Mutations in a nanobody directed at a phage gp6-like connector protein

The target was the phage gp6-like head-tail connector protein from Sphingomonadaceae.

Target sequence: MSFGKLKTALKGIINRKDLTDELAGDFINRAVTEMERILRVGSMEALLQATFDGTSNTITIPSAYMELIDMFTAEGTLEQVDKDRFFRECPEGRPRVFIKTGASWLLKPTPAAGVTVYVHHYAETPPLQVDTDESVWTRSGFNAALYAAAALAADYFQMEDQYVQRFQSKSDGYVVAIQNQDLGEKMSGPTRIGRPEYRGDY

Starting nanobody, numbered sequentially along the chain: QVQLVEYGGGSVQAGGYLRLSCVASGSISKILKTGWYRQAPGKERELVASINSDGSTYYADSVKGRFTISRDNAKNTVYLQMNSLKPEDTAVYYCAAEEFSGGLTVYWGQGTQVTVSS

Predicted complex (target, then binder):
């Protein structure tokens, strides 16, 4: 399935001449953004790599960043702490703790030159732009995205509330199915969801 | 499992050059970082150069401007071009790779000897 097929399906559901290709794409991308605020699925996972020169202790948070999974090096995981703990942390050794402040993570101790810090996190998926684009939202998430976009379109065109509510209910049902599938995949081995450890593994 | 094998070590005169190769084989999933380390007798192993999966590189100050790390993804090989070699570059050179597949794992090669004579 593709972005073009998703737009075609949306136009079919709303059945309005003034639902242009551009407007349909806008509703789909807005719907995806709204769903990604609450969903945490494997396709949203990203891994940031930062190699240090020995003088910096900061990592810029990526613009698509949504939620941290863990932060680690080859020597071990880092623990998120509060400001009091961060300031009291011993300044020698491998990086062991971090805090989030503004648009950055601050690490302590400062990573040695050549050390790579990995940041495993959830990020927004790239927006769909051309008809051939594919993502989780054109594949397993097709109906969730379709009916969420349909709810947005129905509200935009001032359709009766029963249509808006019906479309949203259909989307909610498909979102639950996505969440259950993702949870089953994560639970197939030792679960990381139920572990408050900072080991750097999945 | 990933296996790493180093090639290209040997003896050379000061001012000469060598090119080391690190060939990765086995169940290669995602290698995030490949590094060259060296260990001289009686000294600790030190990082010489590394290359990340995004192509970014790191060099130790002692080799910056003289050594170049590069990668050929088609051959699963990382190279270390060593120019303007000095006797202090004499060491066993090791390749190491960091792989992420549910956790971070570090693999090491067996090492290759580089000897630089006056």

All structures and binding effects described here were computed, and none was measured experimentally.

1. The starting nanobody served as the template, the best design so far. The first mutant changed Y to I at position 58 in CDR2, where the tyrosine packed against target loop residue A113 and the adjoining G114. Predicted affinity decreased sharply, and no reliable binding pose emerged. A flat ring probably covered these small residues better than a short, branched side chain could.

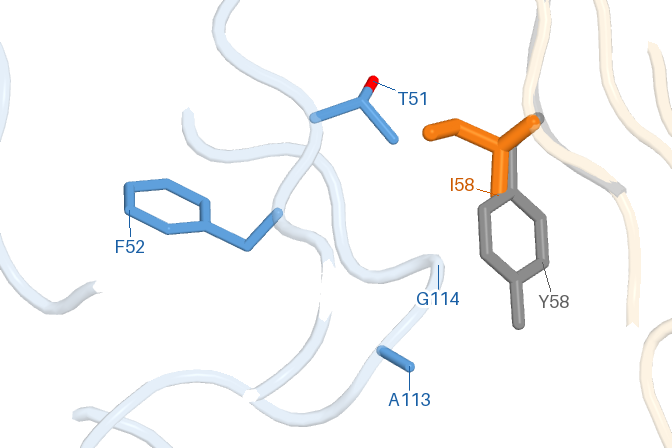
Y to I at position 58, overlaid on the template's pose near target T51, F52, A113 and G114, with the old side chain gray, the new one orange and target residues blue. Here and below, any dashes link polar atoms that lie close in one sampled model; a bond that most other predictions lack is treated as absent in the text.

2. The same tyrosine, lying against target A113 and G114, was changed from Y to F at position 58. Computed binding went up, and this mutant became the template. F58 kept the same partners, suggesting that the ring was the useful part and that the hydroxyl may have been costly to shield from water.

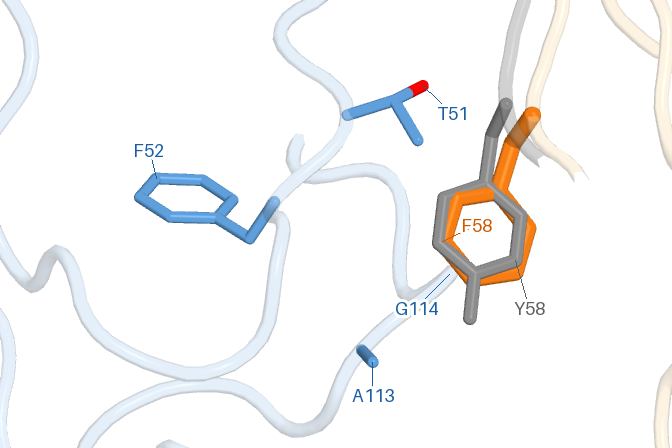
Y to F at position 58, with target T51, F52, A113 and G114.

3. In CDR1, L was changed to N at position 32. The leucine packed against target strand residues L47 and Y118, while its backbone hydrogen-bonded to target Q49. The mutation was predicted to diminish binding severely, so the template was retained. The mutant could not be placed with confidence, plausibly because a polar amide suited this hydrophobic patch poorly.

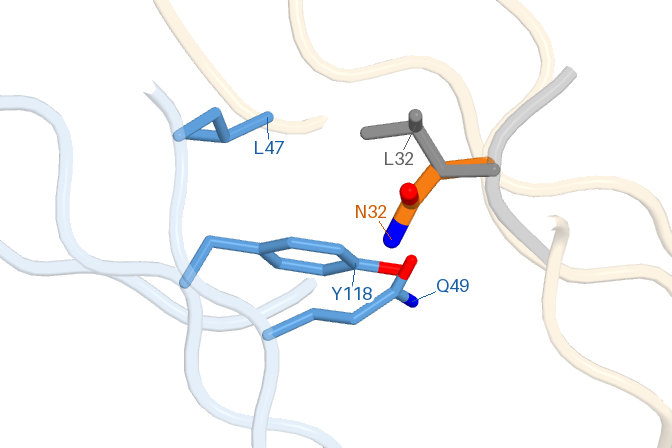
L to N at position 32, overlaid on the template's pose near target L47, Q49 and Y118.

4. The neighbouring CDR1 residue was changed from K to R at position 33. The lysine packed against target T116 and hydrogen-bonded to both that residue and the backbone of target G114. Predicted affinity decreased, and the lysine was kept. R33 reproduced these interactions, so the contacts did not explain the loss, although the broader guanidinium group may have fitted less comfortably.

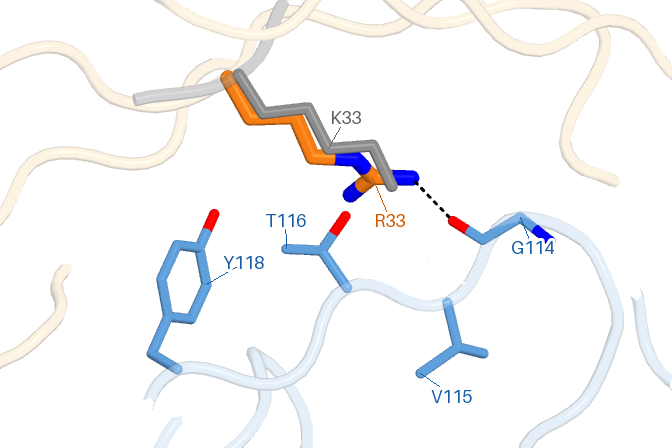
K to R at position 33, with target G114, V115, T116 and Y118.

5. A mutation of V to A at position 106 shortened a CDR3 side chain that rested on target loop residue A74. The modelled interface deteriorated markedly, and the mutation was dropped. A106 made no persistent target contact, and the backbone hydrogen bond from binder L32 to target Q49 also disappeared. This indirect loss suggested that bulk at position 106 helped support the binding loops.

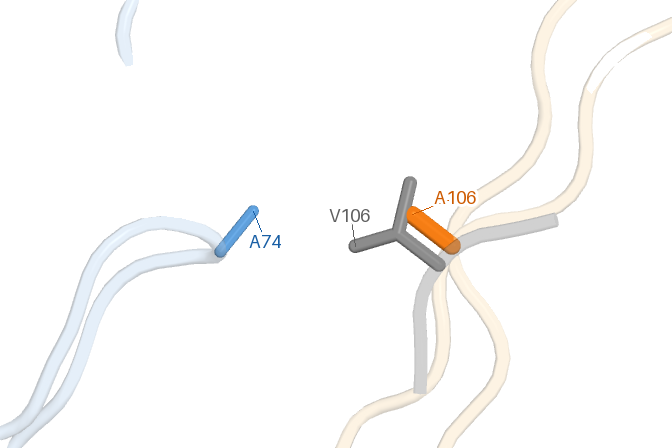
V to A at position 106, with target A74.

6. The next mutant changed L to V at position 32, the site that touched target L47 and Y118 and bonded through its backbone to target Q49. This was predicted to boost binding, and the mutation joined F58 in a new template. V32 preserved the Q49 bond and the packing on Y118 but gave up target L47, and binder V106 no longer packed against target A74. Contacts alone therefore did not account for the gain. A compact, beta-branched side chain may have steadied CDR1 while remaining hydrophobic.

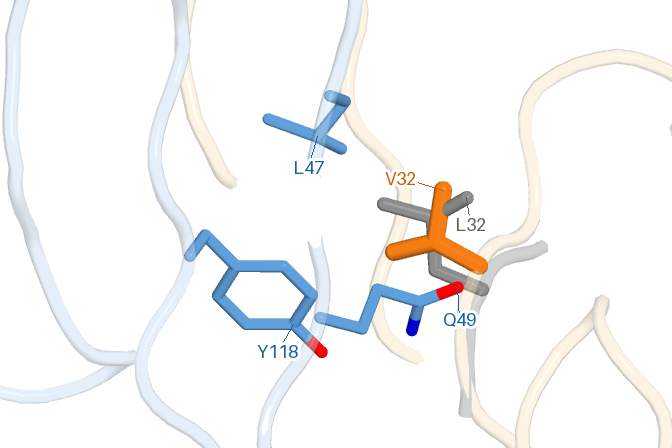
L to V at position 32, with target L47, Q49 and Y118.

7. K was changed to N at position 33, replacing the lysine that engaged target T116 and the G114 backbone. Computed binding went down steeply, and the template stood. N33 only grazed target T116 and Y118, and binder V32 lost its backbone bond to target Q49. Asparagine was probably too short to reach the hydrogen-bonding partners that both lysine and arginine had reached.

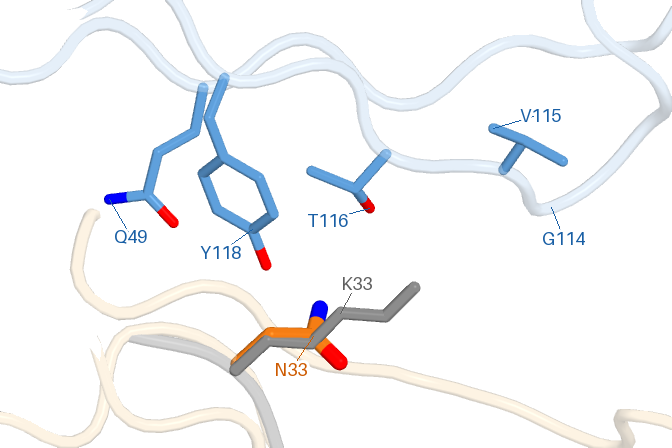
K to N at position 33, with target Q49, G114, V115, T116 and Y118.

8. In CDR3, a mutation of E to S at position 98 replaced a glutamate that hydrogen-bonded to target Y118. A large decrease in predicted affinity followed, and E98 was retained. No dependable pose was found. A carboxylate is a good acceptor for a tyrosine hydroxyl, and the short, neutral serine probably could not span the gap.

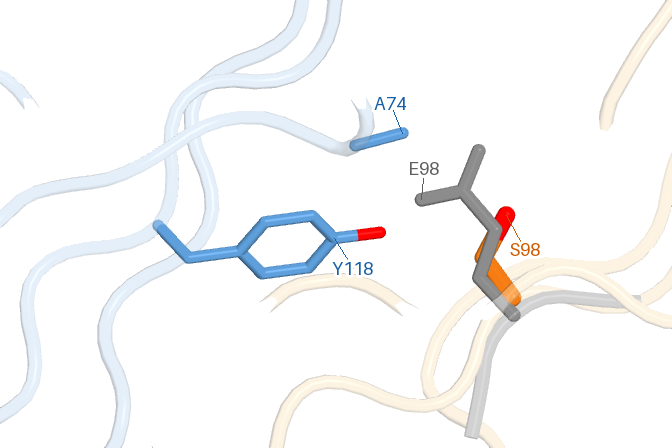
E to S at position 98, overlaid on the template's pose near target A74 and Y118.

9. The valine that packed on target Y118 and made a backbone bond to target Q49 was changed from V to A at position 32. The modelled interface deteriorated greatly, so valine stayed. The mutant had no well-defined pose. Taken with the leucine and asparagine results, this suggested a need for moderate hydrophobic bulk, which a lone methyl group could not supply.

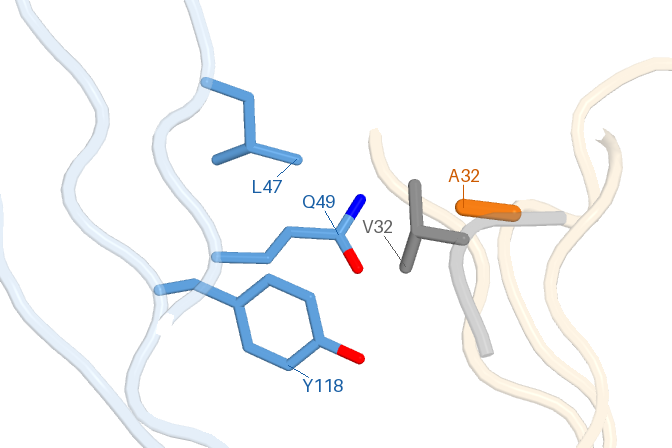
V to A at position 32, with target L47, Q49 and Y118.

10. S was changed to F at position 101, a CDR3 site with no lasting target contact. Predicted affinity was essentially unchanged, and the mutation was not adopted. F101 also found no stable partner, so the added ring apparently lay outside the interface.

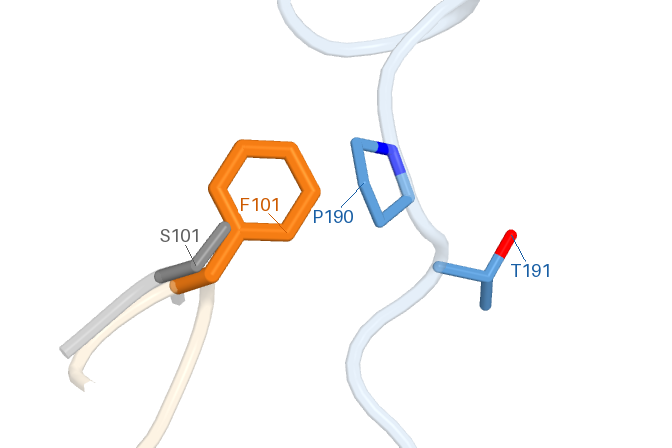
S to F at position 101, with target P190 and T191.

11. A CDR2 serine that hydrogen-bonded to target Q49 was changed from S to E at position 53. The mutation was predicted to diminish binding substantially and was discarded. E53 merely brushed target Q49, and the nanobody shifted on the target. The longer, charged side chain probably could not fit where the small hydroxyl had bonded.

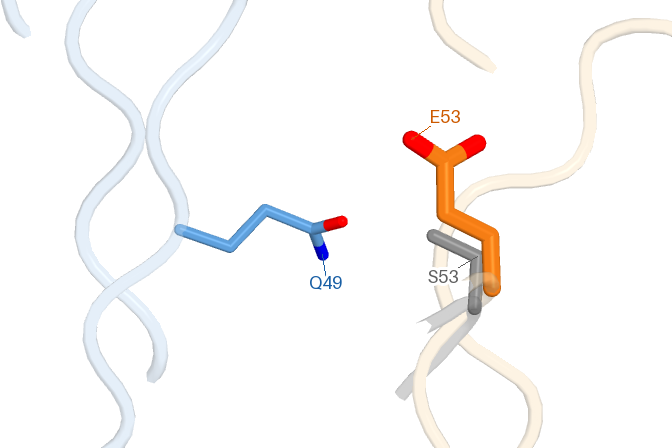
S to E at position 53, with target Q49.

12. V was changed to L at position 106, where the template's valine now made only marginal contact with target A74. Computed binding stayed about level, and the template was kept. L106 had no consistent target contact. Tolerance of leucine but not alanine fitted a supporting role for hydrophobic bulk, although the two were tested in different templates.

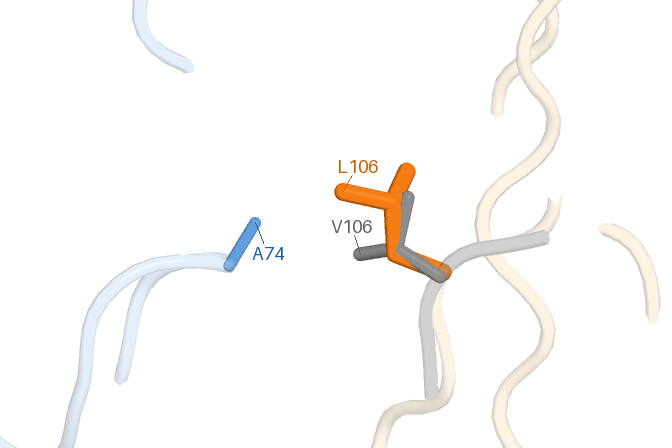
V to L at position 106, with target A74.

13. In CDR3, F was changed to Y at position 100. The phenylalanine packed against target strand residues L47, F72 and H120. Predicted affinity fell heavily, leaving the template in place. The binding pose moved, and Y100 held no stable contact with the target. This largely hydrophobic site may have lacked room or a polar partner for the hydroxyl.

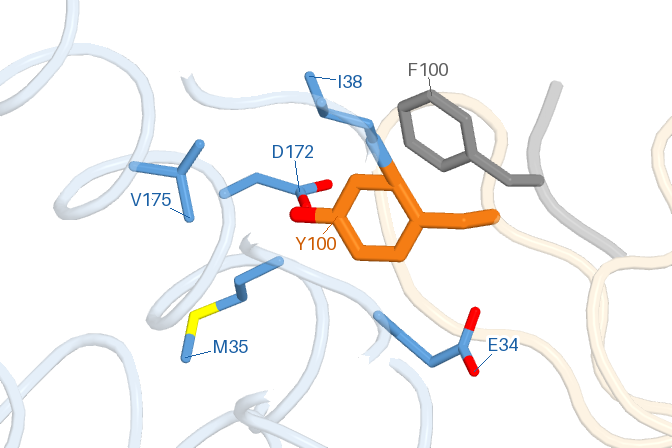
F to Y at position 100, with the template overlaid on the mutant's pose near target E34, M35, I38, D172 and V175.

14. A mutation of N to L at position 52 replaced a CDR2 asparagine that lay against target Q49 and hydrogen-bonded to target T51. Computed binding went far down, and asparagine was retained. The mutant's placement was uncertain. Leucine is similar in size but cannot form side-chain hydrogen bonds, which likely made it a poor match for these polar residues.

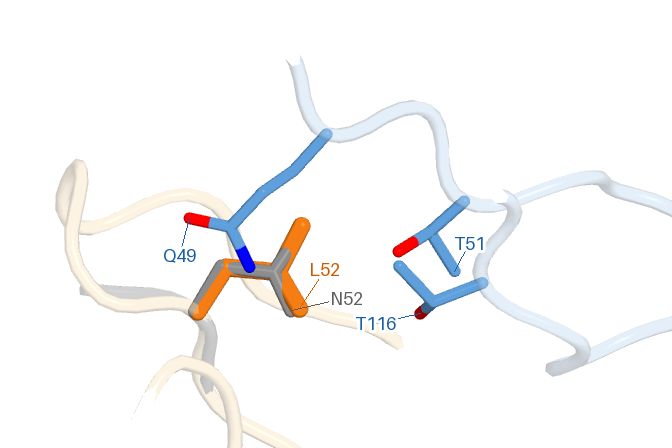
N to L at position 52, overlaid on the template's pose near target Q49, T51 and T116.

15. The phenylalanine set against target L47, F72 and H120 was changed from F to L at position 100. The modelled interface deteriorated sharply, and the mutation was not carried forward. L100 still packed on target L47 and F72 but no longer reached H120. Together with the tyrosine result, this pointed to a site that needed a full aromatic ring without a polar tip.

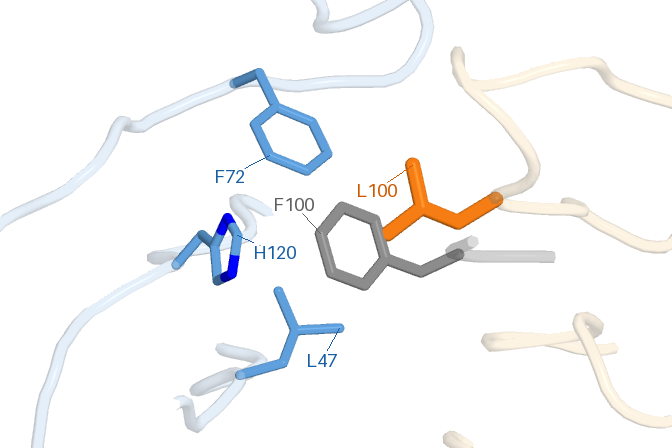
F to L at position 100, with target L47, F72 and H120.

The best design overall was mutant 6, which combined Y to F at position 58 with L to V at position 32. Its predicted affinity was far above that of the starting nanobody, and its interface was modelled with confidence.

Final sequence: QVQLVEYGGGSVQAGGYLRLSCVASGSISKIVKTGWYRQAPGKERELVASINSDGSTFYADSVKGRFTISRDNAKNTVYLQMNSLKPEDTAVYYCAAEEFSGGLTVYWGQGTQVTVSS

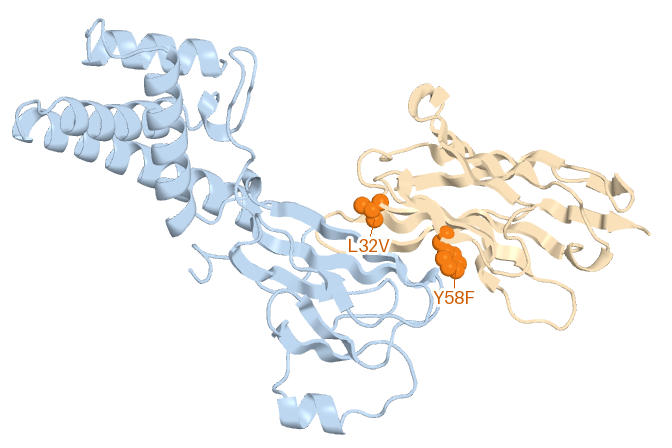
The whole final complex, with the target pale blue, the nanobody pale orange and the mutated side chains at positions 32 and 58 as orange spheres.

For this target, the predictions favored hydrophobic side chains of closely matched shape: binder F100 against target L47, F72 and H120, binder F58 against target T51, A113 and G114, and binder V32 against target Y118, with its backbone bonded to target Q49. Polar positions were best served by a long, slender donor at K33 for target G114 and T116, a carboxylate at E98 for target Y118, and small hydrogen-bonding groups at N52 and S53 for target T51 and Q49. Binder L104 packed on target F72, A74 and Y118, and binder framework residue L47 on target G114, but neither was varied.

The predictions disfavored tyrosine or aliphatic replacements for the phenylalanines at binder positions 58 and 100, a polar or very small residue at 32, arginine or asparagine at 33, leucine at 52, glutamate at 53, serine at 98 and alanine at 106. Extra bulk at 101 or 106 brought no predicted benefit.